# Design review: a minibinder for a Flammeovirga OmpA-like domain-containing protein

An isoleucine on a β-strand marks this site on the OmpA-like domain-containing protein from Flammeovirga. Its backbone pairs with a strand of the 82-residue starting minibinder, while its side chain meets the binder's last helix.

Target sequence: MAVHGVVYSHKSKIIDNVEVVVYSFVKNENMTVLTPISSTLSDENGKFELQLENHSNYQIKCFKEGWKMENNAIILAKEAHGTQKIKINCQLKKADNYELLGELHQDKKDKFRIELFDAATNTVITLKDKVFDFKFQLDKQGGYILKVINEQDHILYMNRIDIKQTVSKTIIDLPSDQKKRFPIYPFTVNTSNINEEAHTELNLIVKRMKEKENIDIKIECHTDSRGDDDFNLKISQEQAKSIKNYLILQGVSSERIIIEGFGENFLLNECKNNVKCSNLKHLENRRVEYLFLVSSTR

Starting binder: SPDEARMAELRAEIRALFGEIPNRNYSNNDPEDFKSDELPTRAKMTKKLQRLLGEMTLDALEDFADILKVVRAQYRAEEARR

In silico complex, binder last:
Amino acid sequence: MAVHGVVYSHKSKIIDNVEVVVYSFVKNENMTVLTPISSTLSDENGKFELQLENHSNYQIKCFKEGWKMENNAIILAKEAHGTQKIKINCQLKKADNYELLGELHQDKKDKFRIELFDAATNTVITLKDKVFDFKFQLDKQGGYILKVINEQDHILYMNRIDIKQTVSKTIIDLPSDQKKRFPIYPFTVNTSNINEEAHTELNLIVKRMKEKENIDIKIECHTDSRGDDDFNLKISQEQAKSIKNYLILQGVSSERIIIEGFGENFLLNECKNNVKCSNLKHLENRRVEYLFLVSSTR
Amino acid sequence: SPDEARMAELRAEIRALFGEIPNRNYSNNDPEDFKSDELPTRAKMTKKLQRLLGEMTLDALEDFADILKVVRAQYRAEEARR
Repeated sequence: MAVHGVVYSHKSKIIDNVEVVVYSFVKNENMTVLTPISSTLSDENGKFELQLENHSNYQIKCFKEGWKMENNAIILAKEAHGTQKIKINCQLKKADNYELLGELHQDKKDKFRIELFDAATNTVITLKDKVFDFKFQLDKQGGYILKVINEQDHILYMNRIDIKQTVSKTIIDLPSDQKKRFPIYPFTVNTSNINEEAHTELNLIVKRMKEKENIDIKIECHTDSRGDDDFNLKISQEQAKSIKNYLILQGVSSERIIIEGFGENFLLNECKNNVKCSNLKHLENRRVEYLFLVSSTR
Repeated sequence: SPDEARMAELRAEIRALFGEIPNRNYSNNDPEDFKSDELPTRAKMTKKLQRLLGEMTLDALEDFADILKVVRAQYRAEEARR
């Protein structure tokens, strides 16, 4: 029976010069005991190969100074027949280990990149596609900078973390509550023409973006449910473009401005199509919202 | 039959022992499990355990239960050192 595999870390990095020891399970007077029967070393690609007999069961244990084996590698071959080729891997973890556990509190199922910067070594450890939690395995104490970055490369959270304990925990509330609303609706109804009352808020936005060159803005335009759904979607998109053009004319770079028009797809109340509502209730839905975002690339 | 009843008891015991041991990786003859150098997911291992238990003889089930008790004892001894 040919047995082969790879020794690797929890980050899928291969580990060479690992002692791979095979134990057989042997019954001795109603007790099952482990007897070492063979050993080898992982090569420069983390690979190992072993030849074992059929009609036995085995456990593989992997040893390297400063590491511990995380998985239970069991081979069930007692009832095996014929020539077999079995792959079984060893996963190791650093023995001196500090853990940083994080919880991502969000209303959506967005995917995030988590970056942990070690200022002492000037290195970054990155986790991808995290939604609700993450874990870092660290081999030393000290100060780190933690960032949570969305798929558009915006930093939604950044903080210094000092690792002093074997387990550290952090809870991250991602920004859904930082969204602002224009205090005065910035368009004449059913147009993309920016009204004079909107200039106060728009000029404050421009001022903030000129003061902080590393921030972007996301602008979201909404209609109420009155009128045609396709028209409402189209006009909200044109309205978002009008705001973007205004900000560009005021000196904000186009790549810093993210726009969306949603039409009536995200109403704040029960006033959907075929529901009678007051004008005041419709005005709750007719809004422009915006959010400042920190750019990870600048 | 008495053998079928005993095998059902052993499968239940093995599932319980399997749930008590973290980071399980058991050999199988399925080529799909070896396309990646990463450990199989917990869901994938549970599905393979179900299939494996259905194919094992009474003697194999008894041996597997004994093996898992040894592995559980190893895990518990390591926990006690922390």

All structures and outcomes here are computed predictions, and none has been checked by experiment. Each design modifies the incumbent, the best binder up to that point. Target residues are labelled as such, and all others belong to the binder.

## The loops and the paired strand

Design 1, D37S/F64I: predicted binding deteriorates versus the incumbent. Loop residue D37 forms a salt bridge with target K87 and backbone hydrogen bonds to target Y8 and N89, whereas serine only grazes target Y8. On the last helix, I64 still meets target L76. The loop seems the likelier source of the loss, but the changes are not separated.

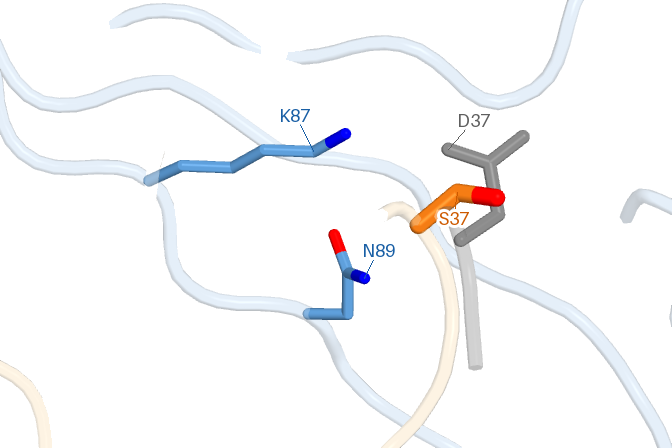
D37S near target K87 and N89, with the old binder overlaid on the new pose, the old side chain gray, the new one orange and target residues blue. In every panel, a dashed line is a polar contact in that particular model; only those that persist from model to model count as bonds in the text.

Introducing T57S is predicted to raise binding, and this design becomes the incumbent. Serine keeps this loop's hydrogen bond to target E79 and adds one through its backbone. Dropping threonine's methyl group may let the loop settle more comfortably against the glutamate.

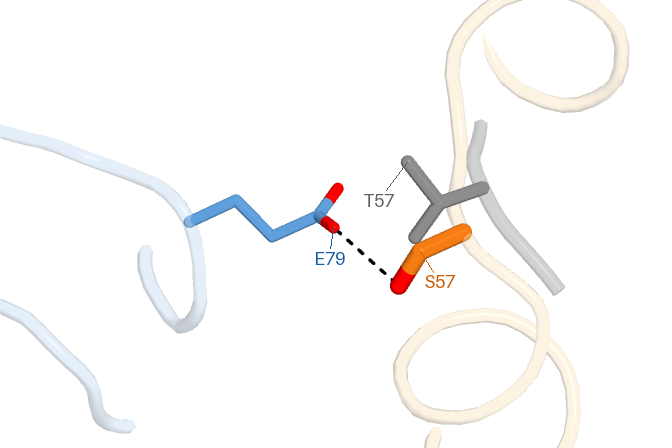
T57S beside target E79.

Against the target, S27R/M56H makes for a worse predicted binder. Strand residue S27 pairs with the backbone of target I74 and L76, hydrogen-bonds to the backbone of target K87 and rests against target I88. Arginine retains only a glancing contact with target I74, suggesting a poor fit. Loop residue H56 gains contact with target E79, though its own effect is unknown.

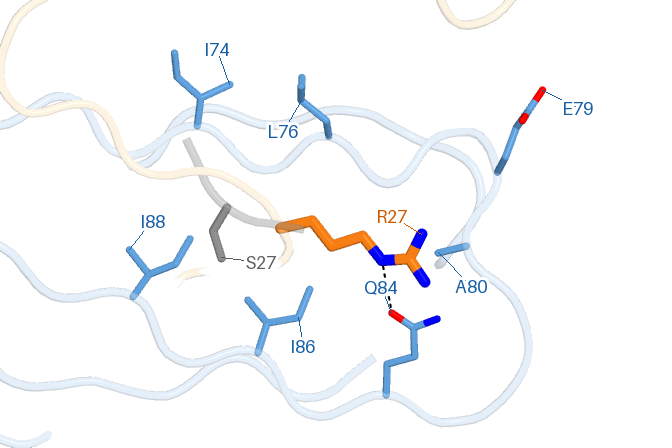
S27R among target I74, L76, I86 and I88.

Design 4, D37W: modelled binding falls below the incumbent's. Tryptophan lies against target Y8 but gives up the salt bridge to target K87 and the backbone hydrogen bonds to target Y8 and N89. The aromatic contact apparently cannot repay those polar losses.

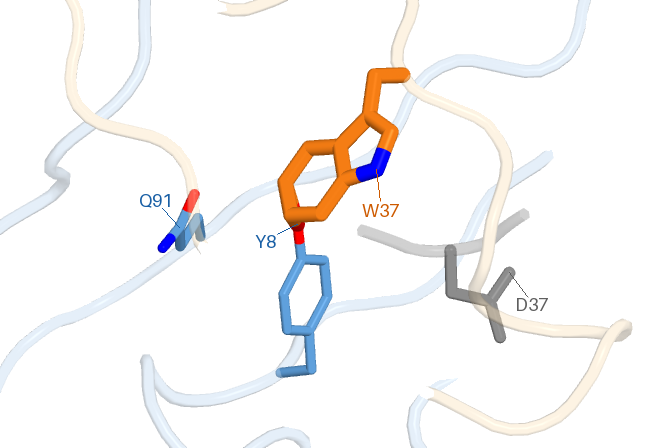
D37W near target Y8 and Q91, with the old binder overlaid on the new pose.

Introducing S27M is expected to leave binding about intact, so the incumbent stays. Methionine trades serine's hydrogen bonds for contact with target L76, and the pose shifts so that Y26 and N28 pair with the backbone of target I74. The strand seems to accommodate the longer side chain by rearranging, with no net benefit.

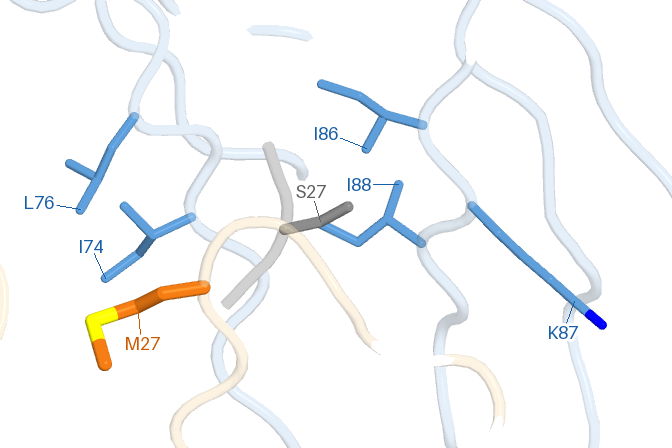
S27M with target I74, L76, I86, K87 and I88.

N29Y/D33W makes for a weaker binder in the model. Loop residue 29 leaves target Q84 and only skims target K87, while position 33, in the second helix, loses its already faint contact. P22, N23 and N25 also lose backbone hydrogen bonds to target N72, so the added bulk may disturb the neighbouring strand pairing.

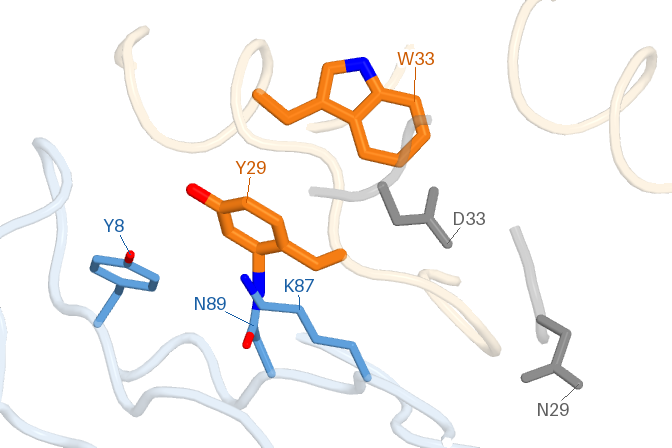
N29Y/D33W near target Y8, K87 and N89, with the old binder overlaid on the new pose.

## The helices and their neighbours

Design 7, Y26F/I67A: predicted binding improves over the incumbent, and both changes carry forward. On the strand, F26 keeps tyrosine's contact with target I74 and also reaches target L76. On the last helix, A67 still touches target F25 but withdraws from target N57 and I74. A smaller helix residue may make room for the ring on this hydrophobic patch, although neither change is tested alone.

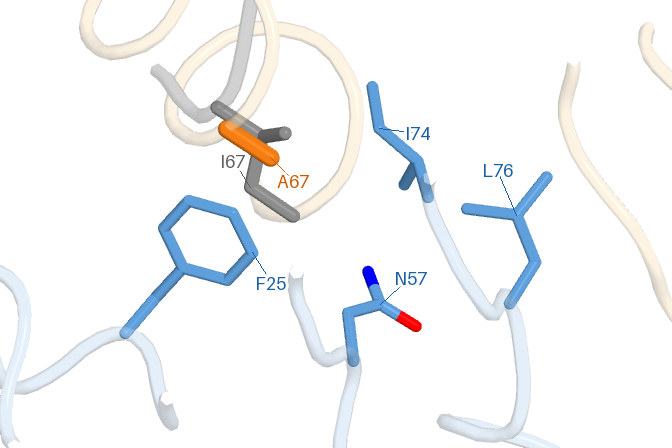
I67A facing target F25, N57, I74 and L76.

Introducing D66H/E78W sharply lowers computed binding. Both positions lie on the last helix. Histidine loses the salt bridge from D66 to target K27 and finds no stable partner, while W78 reaches target K140 from a previously unengaged position. The lost charge pair is a plausible cause, but tryptophan may contribute.

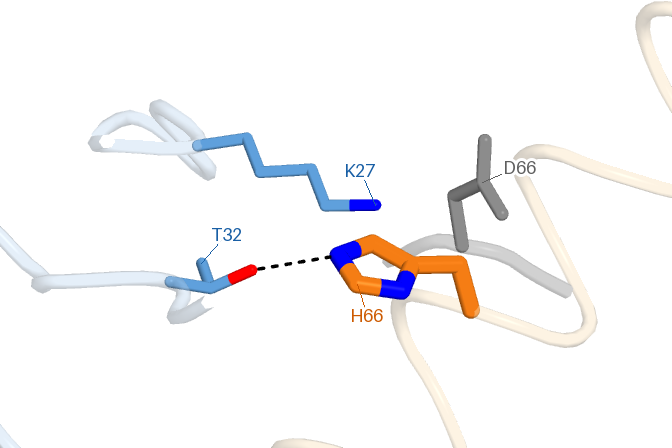
D66H near target K27 and T32.

F34V makes for a poorer predicted binder. From the second helix, phenylalanine spans target H4, K85, I86 and K87, whereas valine hardly reaches target K87. A broad ring can lie along the aliphatic stems of lysines, and valine is probably too short to cover that surface.

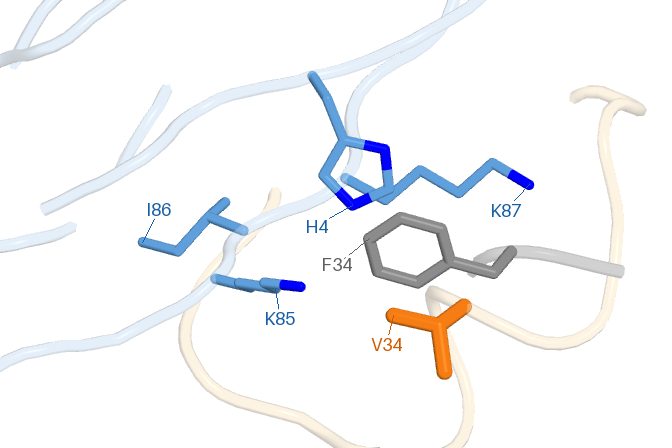
F34V with target H4, K85, I86 and K87.

Design 10, Q74N: predicted binding holds steady, and the incumbent is retained. The shorter amide on the last helix loses the hydrogen bond to target Q59 and only brushes target L34 and K61. That bond therefore appears to contribute little.

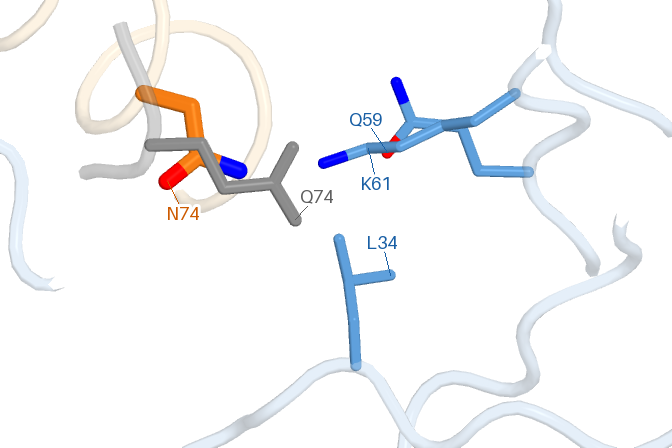
Q74N near target L34, Q59 and K61.

Introducing N28F/D37L leaves modelled binding much the same, and neither change is kept. Just past the strand, F28 turns a marginal position into a contact with target I74 and L76. L37 loses the salt bridge to target K87 but leans on target Y8 and hydrogen-bonds to it through the backbone. These new contacts may offset the lost charge pair.

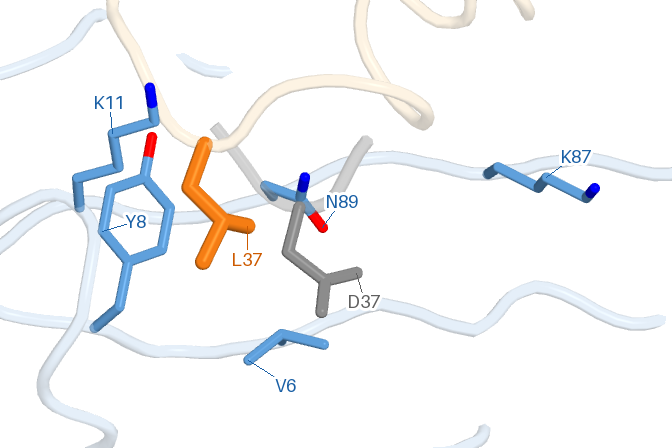
D37L with target V6, Y8, K87 and N89.

N28P/A60Q makes for a far worse binder by prediction. P28 has no lasting target contact, and adjacent S27 loses its hydrogen bonds to target L76 and K87. On the last helix, Q60 meets target K78 where alanine meets target E79. Proline's constrained backbone may distort the end of the strand, though a cost from glutamine cannot be excluded.

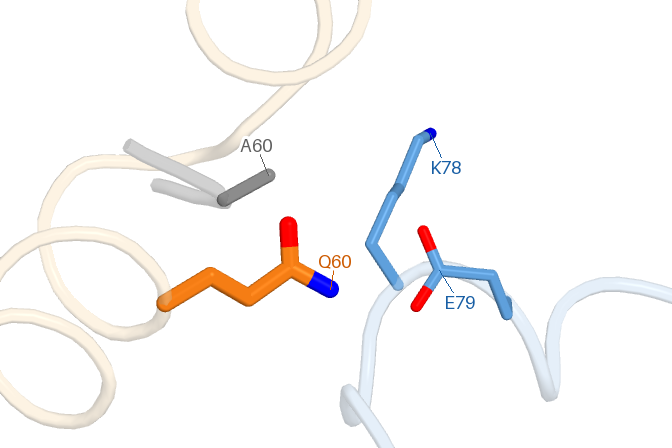
A60Q beside target K78 and E79.

Design 13, V70Y/Q74T: computed binding deteriorates greatly versus the incumbent. Tyrosine touches target F25, T32 and L34 just as valine does. Threonine loses the bond to target Q59, and V71 loses contact with target I74. Since Q74N sheds the same bond without evident cost, the large ring may be displacing the helix, but threonine's own effect is untested.

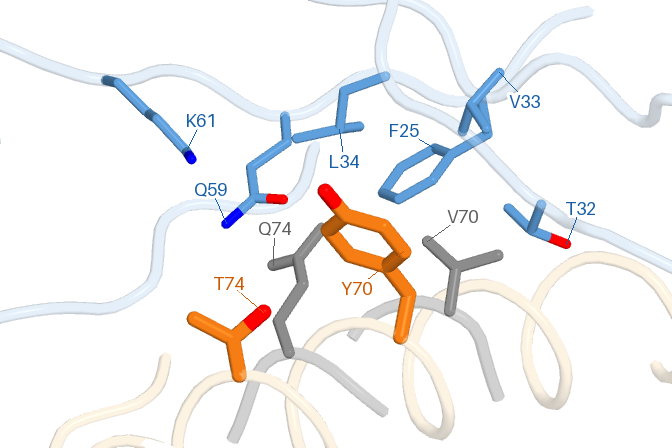
V70Y/Q74T opposite target F25, T32, L34 and Q59.

## The start of the strand and the loop at target Y8

Introducing R24L/L39V raises predicted binding and gives a new incumbent. On the strand, arginine scarcely meets target N72, whereas leucine settles against target N72 and I74. In the loop, V39 keeps its backbone hydrogen bond to target Y8 and its contact with target N71, while exchanging target Q91 for closer contact with target Y8. Better nonpolar fit at either position could explain the gain.

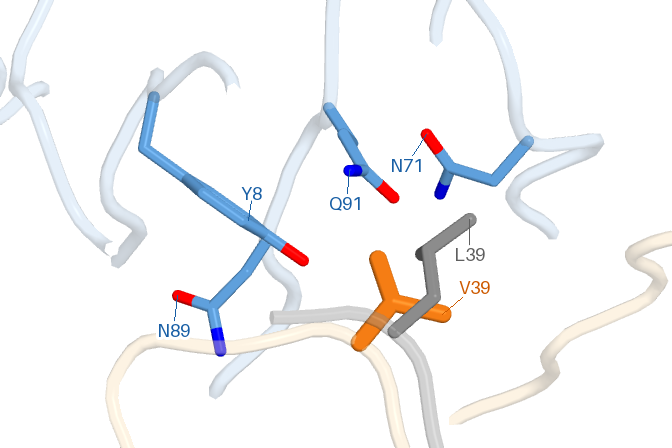
L39V among target Y8, N71, N89 and Q91.

E38R makes for an essentially unchanged binder in the model and is not adopted. Like glutamate, arginine lies against target Y8 and makes a backbone hydrogen bond to target N89, while its bond to target S12 now goes to that residue's backbone. Tolerance of the reversal suggests that charge matters little at this loop position.

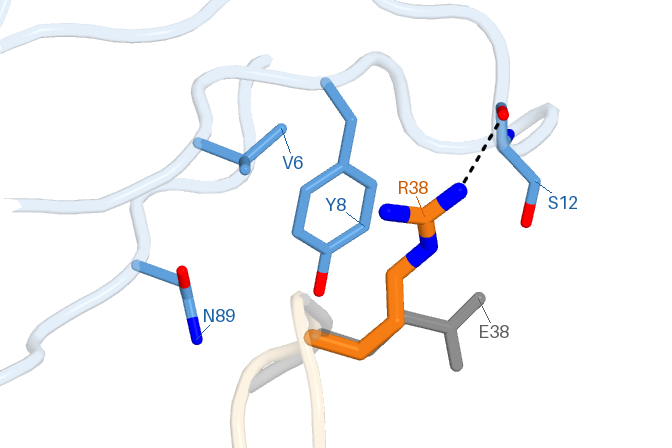
E38R with target V6, Y8, S12 and N89.

## The interface as a whole

The best design carries R24L/Y26F/L39V/T57S/I67A. It is predicted to bind far better than the starting binder, and its interface is modelled with confidence.

Final binder: SPDEARMAELRAEIRALFGEIPNLNFSNNDPEDFKSDEVPTRAKMTKKLQRLLGEMSLDALEDFADALKVVRAQYRAEEARR

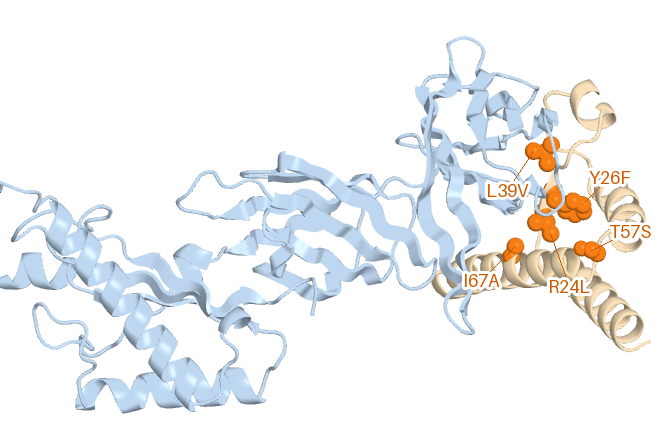
The final complex, with the target pale blue, the binder pale orange and side chains that differ from the start as orange spheres.

The predictions favor a binder whose residues 23 to 27 pair with the backbone of target N72, I74 and L76, with nonpolar side chains at 24 and 26 covering target I74. Serine suits position 27, although methionine is tolerated in a shifted pose. Beyond the strand, they favor an aromatic ring at 34, aspartate at 37 facing target K87, and serine at 57 beside target E79, each supported by a single change. Valine at 39 and alanine at 67 are supported only as members of pairs.

On the last helix, the favored arrangement keeps an acid at 66 opposite target K27 and compact nonpolar residues at 67 and 70 against target F25. Positions 38 and 74 allow some latitude. The predictions argue against tryptophan at 37 and valine at 34. With less certain attribution, they also discourage arginine at 27, proline at 28, large aromatics at 29, 33 or 70, and removal of the charge at 66.